# Reading a minibinder interface, mutation by mutation

The target is an Actinomycetes protein annotated as dinitrogenase iron-molybdenum cofactor, possibly a single domain of it.

Target sequence: MEAFQPRSEKRYVVIVCIPVGEGGQVGGGWGRAHRVAVAEVIGAQVTRWEEHDVAWDEAHDTGTEGAHHARIVRFLKDHEVGAVVVGHMGAGMHHTIQKMGLAVHTGAEGNARDAVVTATQA

Starting 90-residue minibinder: QNLKYFFKSKKEVRKLIFKLLKEVTKILGFSKEQFEILKELFSDYSLGSAFEFVKELMSSSSAKDFYKENREELEEIEEYIKLEEEEEEQ

The predicted pose of the binder on its target:
Amino acid sequence: MEAFQPRSEKRYVVIVCIPVGEGGQVGGGWGRAHRVAVAEVIGAQVTRWEEHDVAWDEAHDTGTEGAHHARIVRFLKDHEVGAVVVGHMGAGMHHTIQKMGLAVHTGAEGNARDAVVTATQA
Amino acid sequence: QNLKYFFKSKKEVRKLIFKLLKEVTKILGFSKEQFEILKELFSDYSLGSAFEFVKELMSSSSAKDFYKENREELEEIEEYIKLEEEEEEQ
């Protein structure tokens, strides 16, 4: 019985960061996201959803590589993010985020809330 | 705090930036393992990117006092980098 005790053992809290585009859809790529959501997921439910205008797209275009990376890393730390869900992410950022102990889920599409639940149940 | 630094080389400036990185990552609560990953990322940066990486981390609300305490040093480091970049263009 490997996946059978949903009540007592499935109360797992994860904080997810996901780029969000128009209409609540999964947004663009990770490093150029303008808006992201920080979601609290308990079990199969999104219990909290906060959207932030992070403007990483603007930071990417106008700042140094260092400033851009620091804004992303600081954001993830400040919000205690444990997982990232994206359509795609560049290999360098993917590697760094994984090594820092966060789960990375790529290939997300469609409704962002649904994508968050799908990724965290995988 | 009176700033007394005389910057003679990129190596000396990078060492000071790394010292700031070490302190700000502690203030922000990064684990020791996470610090090692940030250090790896930092080591691959140009001097300008390394400085901007640290300055951006220091802009966190959690590091407000640390930023204020080091504001003059940050300004001198920034000026050094600006002058170095102008010399390289010639």

The site is mostly helical, comprising the target's Thr64 to Lys77 region along with Thr96, Lys99 and Met100. Below, residues numbered up to 60 are the binder's, and higher numbers are the target's. Each variant is made from, and compared with, the best design so far, called the template. None of these binders has been made or tested; all structures and binding effects are predictions.

## Ile37Leu

Problem: Does Ile37Leu sacrifice predicted binding strength?

Solution: Yes, a great deal. Ile37, in the binder's second helix, rests against the target's Lys99 and Met100. Leucine keeps only Lys99, and neighboring Leu38 also loses Met100. The isomers are similarly hydrophobic, so side-chain shape probably makes the difference.

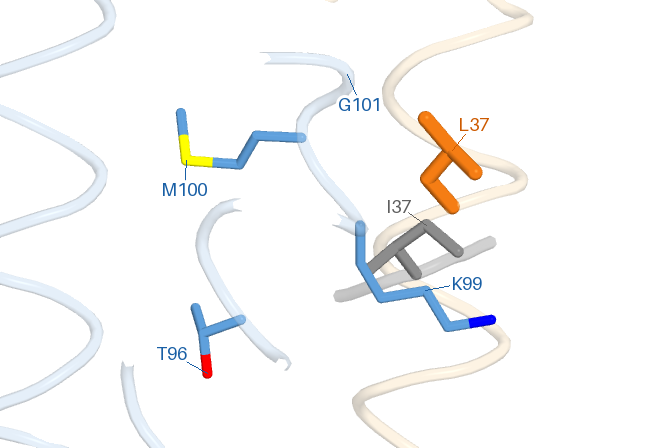
Ile37Leu near Lys99 and Met100, with the old side chain gray, the new one orange and target residues blue. Here and below, any dashes link polar atoms that lie close in one sampled model; only those that persist from model to model count as bonds in the text.

## Leu41Gln

Problem: Following Leu41Gln, how does predicted binding compare with the template's?

Solution: It is much worse. Leu41, a turn further along, lies against the target's His69. Glutamine only grazes His95 and Thr96, and the binder's Phe30 loses Met100. A polar amide seems a poor substitute for nonpolar packing here.

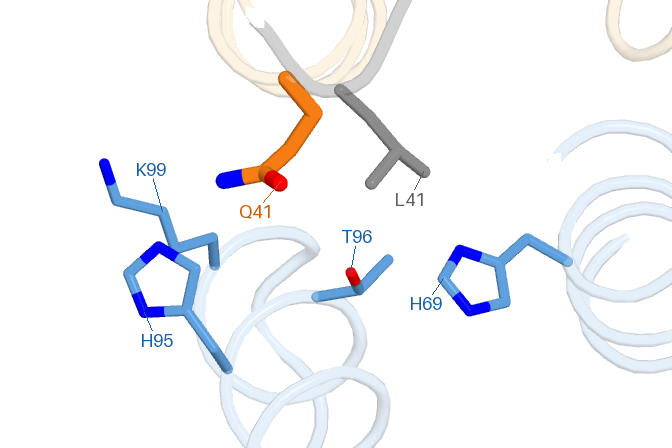
Leu41Gln with the target's His69, His95 and Thr96.

## Gln34Leu

Problem: Is Gln34Leu predicted to gain affinity?

Solution: No, it loses heavily. Gln34, also in the second helix, touches the target's Met100 and hydrogen bonds to its backbone. Leucine's side chain cannot make that bond, which may be why the variant has no reliable placement on the target.

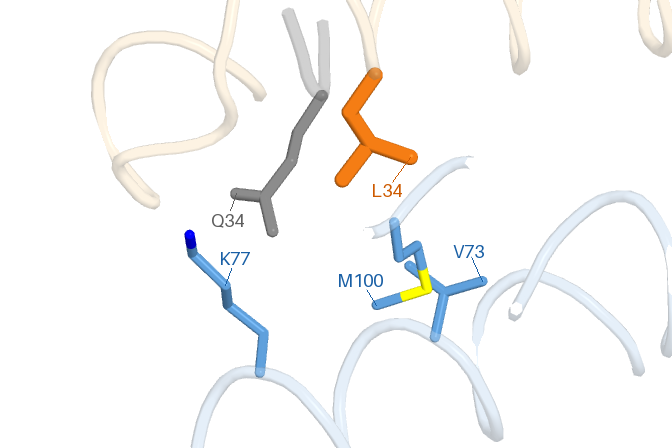
Gln34Leu with the target's Val73, Lys77 and Met100.

## Tyr45Thr

Problem: Does Tyr45Thr cost modelled binding strength?

Solution: Yes, the cost is large. From a binder loop, Tyr45 covers the target's Glu65, Gly66 and His69 and hydrogen bonds to His69. Threonine retains a hydroxyl but makes no consistent contact, presumably because it lacks the ring's reach.

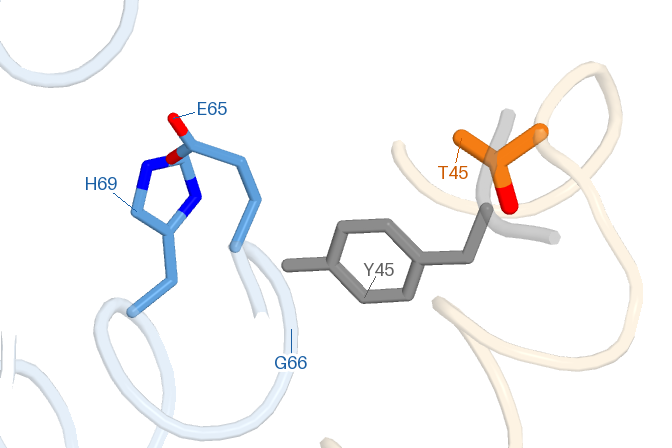
Tyr45Thr with the target's Glu65, Gly66 and His69.

## Gln34Val

Problem: After Gln34Val, how is the binder expected to fare against the template?

Solution: Far worse. Glutamine's hold on the target's Met100 gives way to an uncertain binding arrangement. Valine is short, cannot hydrogen bond through its side chain and is less suited to helices; any of these could contribute.

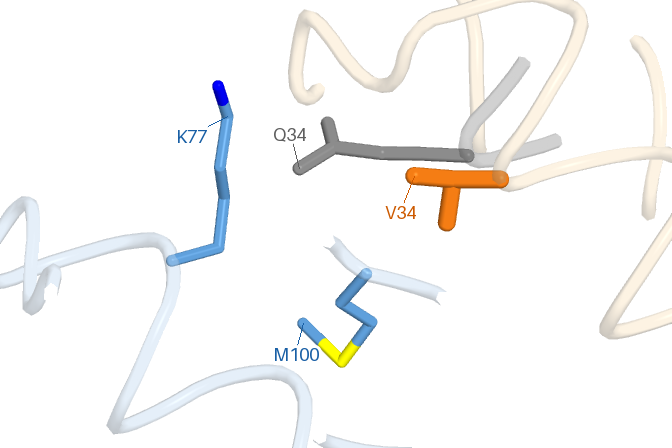
Gln34Val with the target's Lys77 and Met100.

## Glu52Arg

Problem: Is Glu52Arg a predicted gain-of-affinity mutation?

Solution: No, it reduces affinity. Glu52, in the binder's third helix, sits against the target's Thr64 and Ala67, whereas arginine merely brushes Gly66 and Ala67. Looser packing may be responsible, as may a reversed charge facing an arginine-bearing helix.

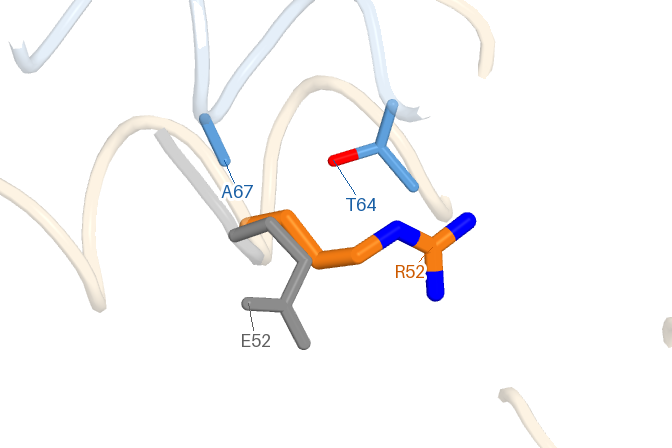
Glu52Arg with the target's Thr64 and Ala67.

## Gln34Asn

Problem: Does Gln34Asn give up predicted strength?

Solution: Yes, strength falls sharply, and the binder cannot be placed with confidence. Asparagine keeps the amide but is one carbon shorter, so it plausibly cannot reach the backbone of the target's Met100 as glutamine does.

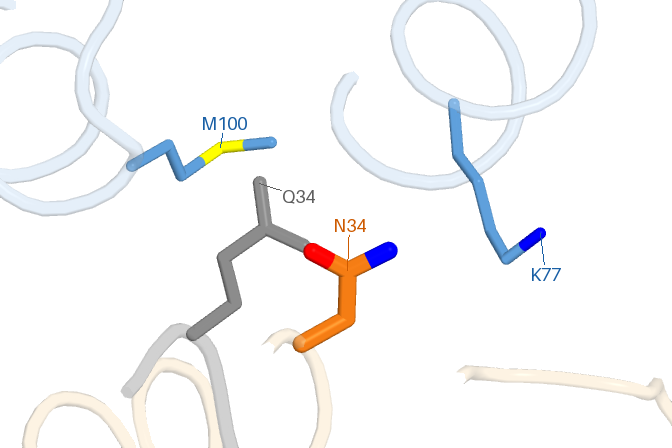
Gln34Asn with the target's Lys77 and Met100.

## Glu52Gln

Problem: Following Glu52Gln, how does computed binding compare?

Solution: It is far weaker than the template's. Packing against the target's Thr64 and Ala67 fades to light contact with these and Gly66. Both replacements of Glu52 remove a negative charge, which may matter although no salt bridge appears. The contacts do not explain why glutamine costs more than arginine.

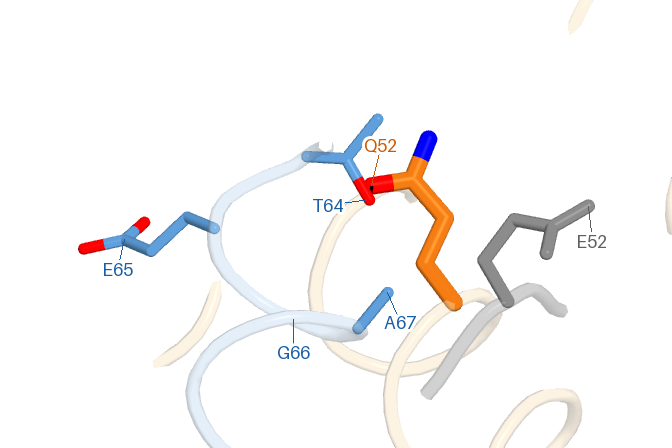
Glu52Gln with the target's Thr64, Gly66 and Ala67.

## Leu38Tyr

Problem: Does Leu38Tyr raise predicted affinity?

Solution: No, it lowers it greatly. Leu38, in the second helix, nestles against the target's hydrophobic Val73 and Met100. With tyrosine, no dependable binding arrangement emerges. A larger ring with a polar tip probably does not fit there.

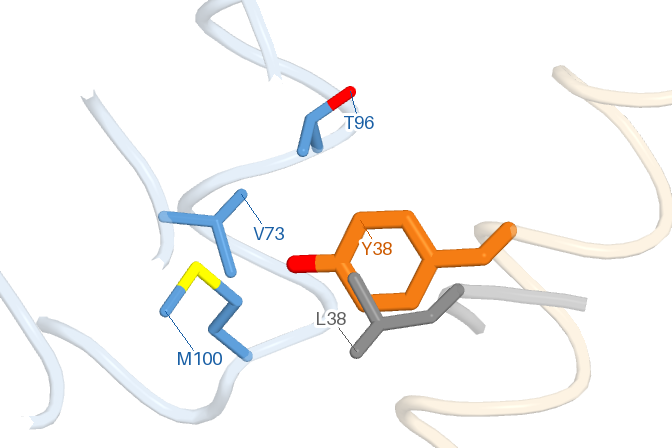
Leu38Tyr with the target's Val73, Thr96 and Met100.

## Glu56Tyr

Problem: Is modelled strength sacrificed by Glu56Tyr?

Solution: Yes, severely. Glu56, in the third helix, forms salt bridges with the target's Arg71 and Arg74. Tyrosine preserves the packing on Ala70 and Arg71 and the backbone hydrogen bond to Arg74, and adds packing on Arg74. However, the salt bridges vanish, and the binder's Gln34 stops packing against Met100. Added surface apparently cannot replace charge pairing.

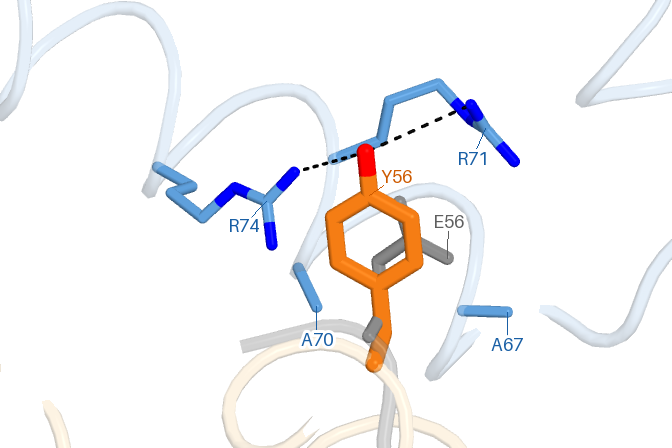
Glu56Tyr with the target's Ala70, Arg71 and Arg74.

## Ser60Gly

Problem: Following Ser60Gly, how does predicted binding compare with the template's?

Solution: It is better, and this variant becomes the template. Ser60, in the loop after the third helix, skims the target's Arg74 and Asp78; glycine skims only Arg74. These contacts do not explain the gain, though glycine's backbone freedom may help the helix end comfortably.

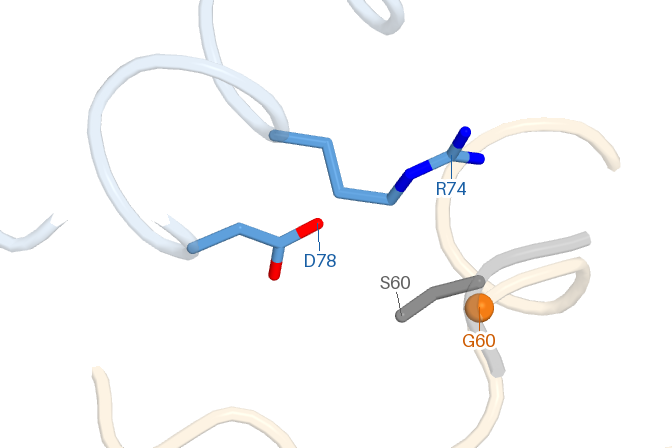
Ser60Gly with the target's Arg74 and Asp78.

## Ile37Phe

Problem: Is Ile37Phe expected to improve affinity?

Solution: No, affinity drops steeply. In this template, Ile37 touches the target's Thr96, Lys99 and Met100. Phenylalanine trades Met100 for His95, while the binder's Phe30 loses Met100 and Leu38 loses both Val73 and Met100. The ring may prop its neighbors away from the target.

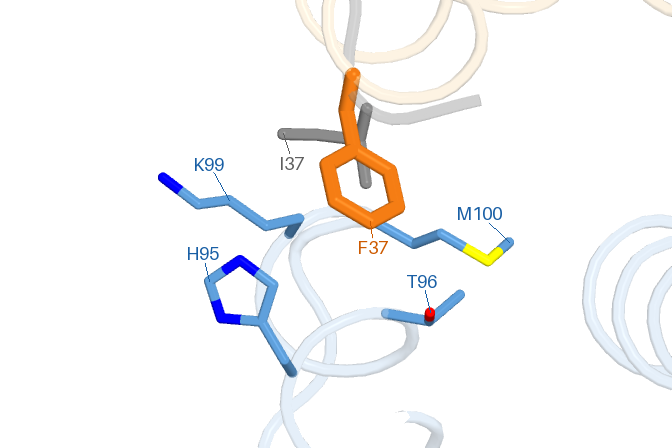
Ile37Phe with the target's His95, Thr96, Lys99 and Met100.

## Gln34Asn with Gly60

Problem: Does Gln34Asn sacrifice predicted strength on the Gly60 template?

Solution: Yes, by a wide margin. Where glutamine bonds to the target's Met100, asparagine again leaves the binder's position uncertain. Gly60 does not appear to compensate for the shorter side chain.

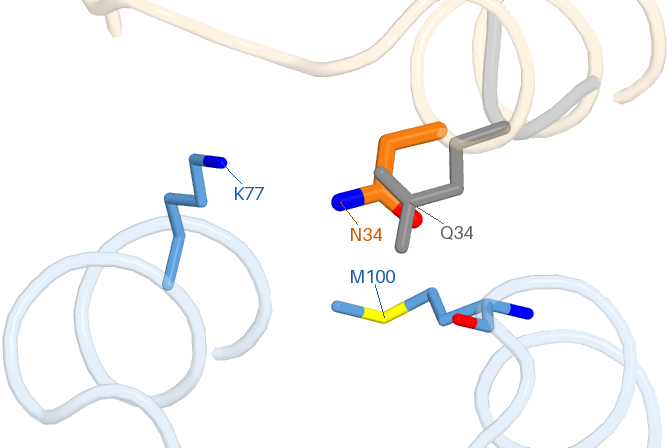
Gln34Asn with the target's Lys77 and Met100.

## Phe53Tyr

Problem: After Phe53Tyr, how does modelled binding compare?

Solution: It is far worse than the template's, with no trustworthy placement. Phe53, in the third helix, lies on the target's Gly66, His69 and Ala70. The small glycine and alanine let a ring approach closely, probably leaving neither room nor a partner for an added hydroxyl.

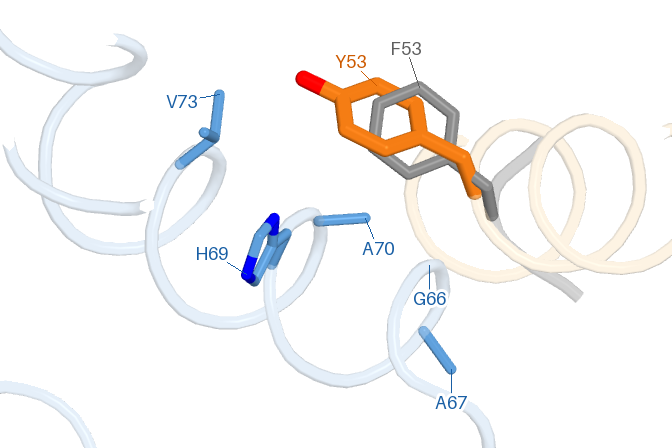
Phe53Tyr with the target's Gly66, His69 and Ala70.

## Phe30Val

Problem: Is Phe30Val a gain-of-affinity mutation in the prediction?

Solution: No, it brings a large loss. From the loop between the first two helices, Phe30 spans the target's Val73, Lys77 and Met100. The valine variant cannot be positioned reliably. Although hydrophobic, valine is likely too small to bridge these residues.

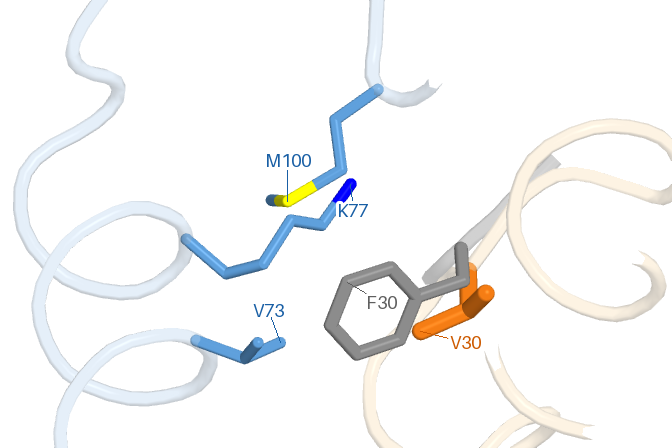
Phe30Val with the target's Val73, Lys77 and Met100.

## Leu28Tyr

Problem: Does Leu28Tyr cost predicted strength?

Solution: Yes, a lot. Leu28, in the binder's first helix, makes only glancing contact with the target's Lys77. Tyrosine settles against Arg74, but the binder's Leu38 loses Val73. The rigid ring may gain its contact by disturbing the hydrophobic packing.

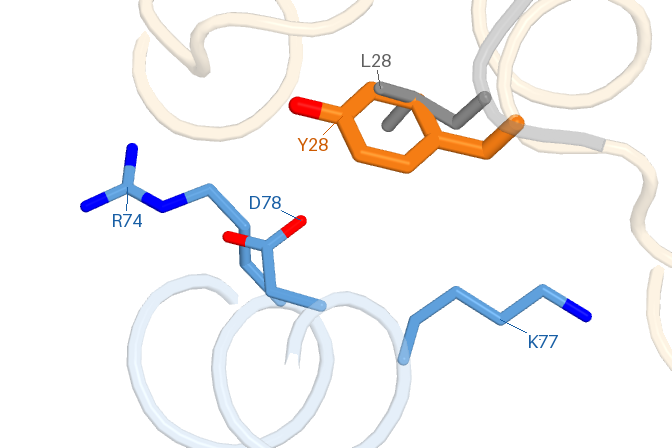
Leu28Tyr with the target's Arg74, Lys77 and Asp78.

## Leu28Met

Problem: Following Leu28Met, how does computed binding compare?

Solution: It is better, and Met28 joins Gly60 in the template. Like tyrosine, methionine exchanges a faint touch on the target's Lys77 for packing against Arg74, but other contacts survive. Its slender, flexible chain probably reaches the arginine without displacing anything.

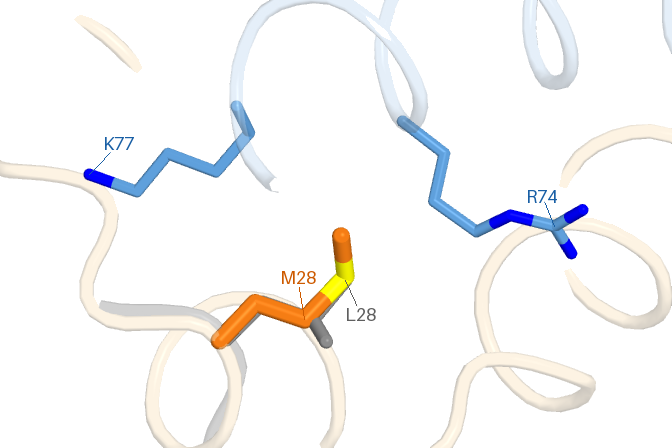
Leu28Met with the target's Arg74 and Lys77.

## Gln34Asn with Met28 and Gly60

Problem: Is Gln34Asn predicted to gain affinity on this template?

Solution: No, it loses greatly. Asparagine here packs against the target's Met100 but lacks glutamine's hydrogen bond to its backbone. The binder's Ile37 also loses Thr96, and Ser49 loses a hydrogen bond to the Gly66 backbone. Touching Met100 seems insufficient without the bond.

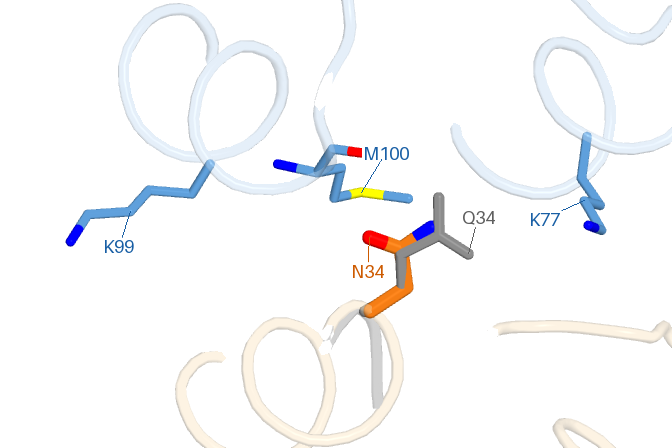
Gln34Asn with the target's Lys77, Lys99 and Met100.

## Ile37Phe with Met28 and Gly60

Problem: Does Ile37Phe sacrifice predicted strength on this template?

Solution: Yes, heavily. Phenylalanine keeps isoleucine's contacts with the target's Thr96, Lys99 and Met100, yet the binder's Phe30 again loses Met100, and Leu38 loses Val73 and Met100. The damage appears to come through the neighbors.

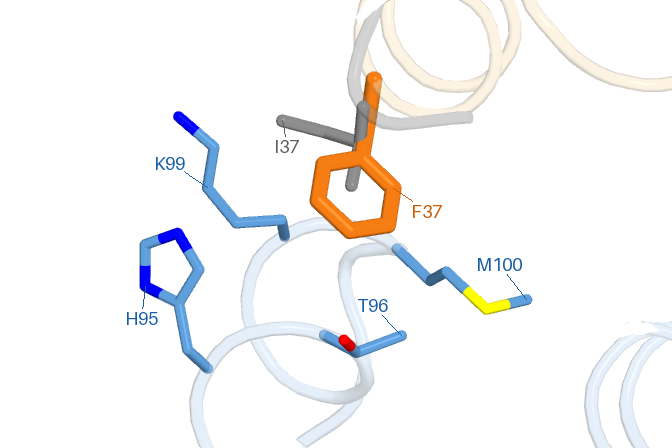
Ile37Phe with the target's Thr96, Lys99 and Met100.

## What this target wants

The best design carries Ser60Gly and Leu28Met. It is predicted to bind far better than the start, with a confidently modelled interface.

Final sequence: QNLKYFFKSKKEVRKLIFKLLKEVTKIMGFSKEQFEILKELFSDYSLGSAFEFVKELMSGSSAKDFYKENREELEEIEEYIKLEEEEEEQ

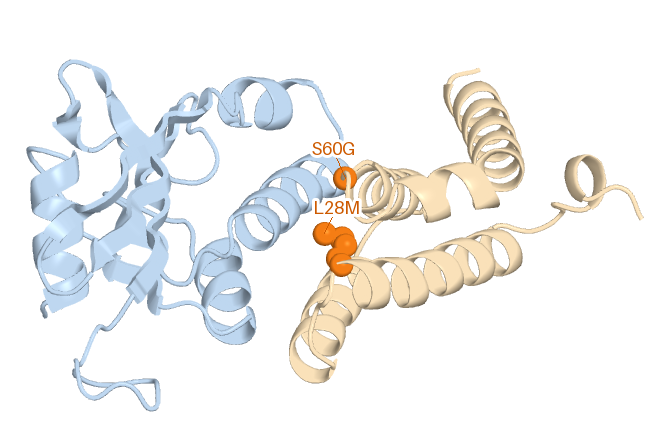
The final complex, with the target pale blue, the binder pale orange and the side chains changed by Leu28Met and Ser60Gly as orange spheres.

Around the target's Val73 and Met100, the predictions favor a closely fitted hydrophobic cluster: the binder's Phe30, Ile37 and Leu38, with Leu41 alongside, now against Thr96. Gln34 supplies an amide long enough to bond to the Met100 backbone.

Near the target's Gly66 and His69, they favor aromatic rings, with a hydroxyl on Tyr45 and none on Phe53. Glutamate is preferred at binder position 52, against Thr64 and Ala67, and at 56, paired with Arg71 and Arg74. At the edge, flexible Met28 and Gly60 suit the surroundings of Arg74. The binder's Gly29, Ser49 and Ser59 add hydrogen bonds and Leu57 adds packing, though none of these is varied.

The predictions argue against reshaping the hydrophobic cluster or adding polarity to it, shortening Gln34 or making it nonpolar, shrinking the rings and removing either glutamate's charge. They also disfavor bulky additions that win a contact at the expense of their neighbors' packing.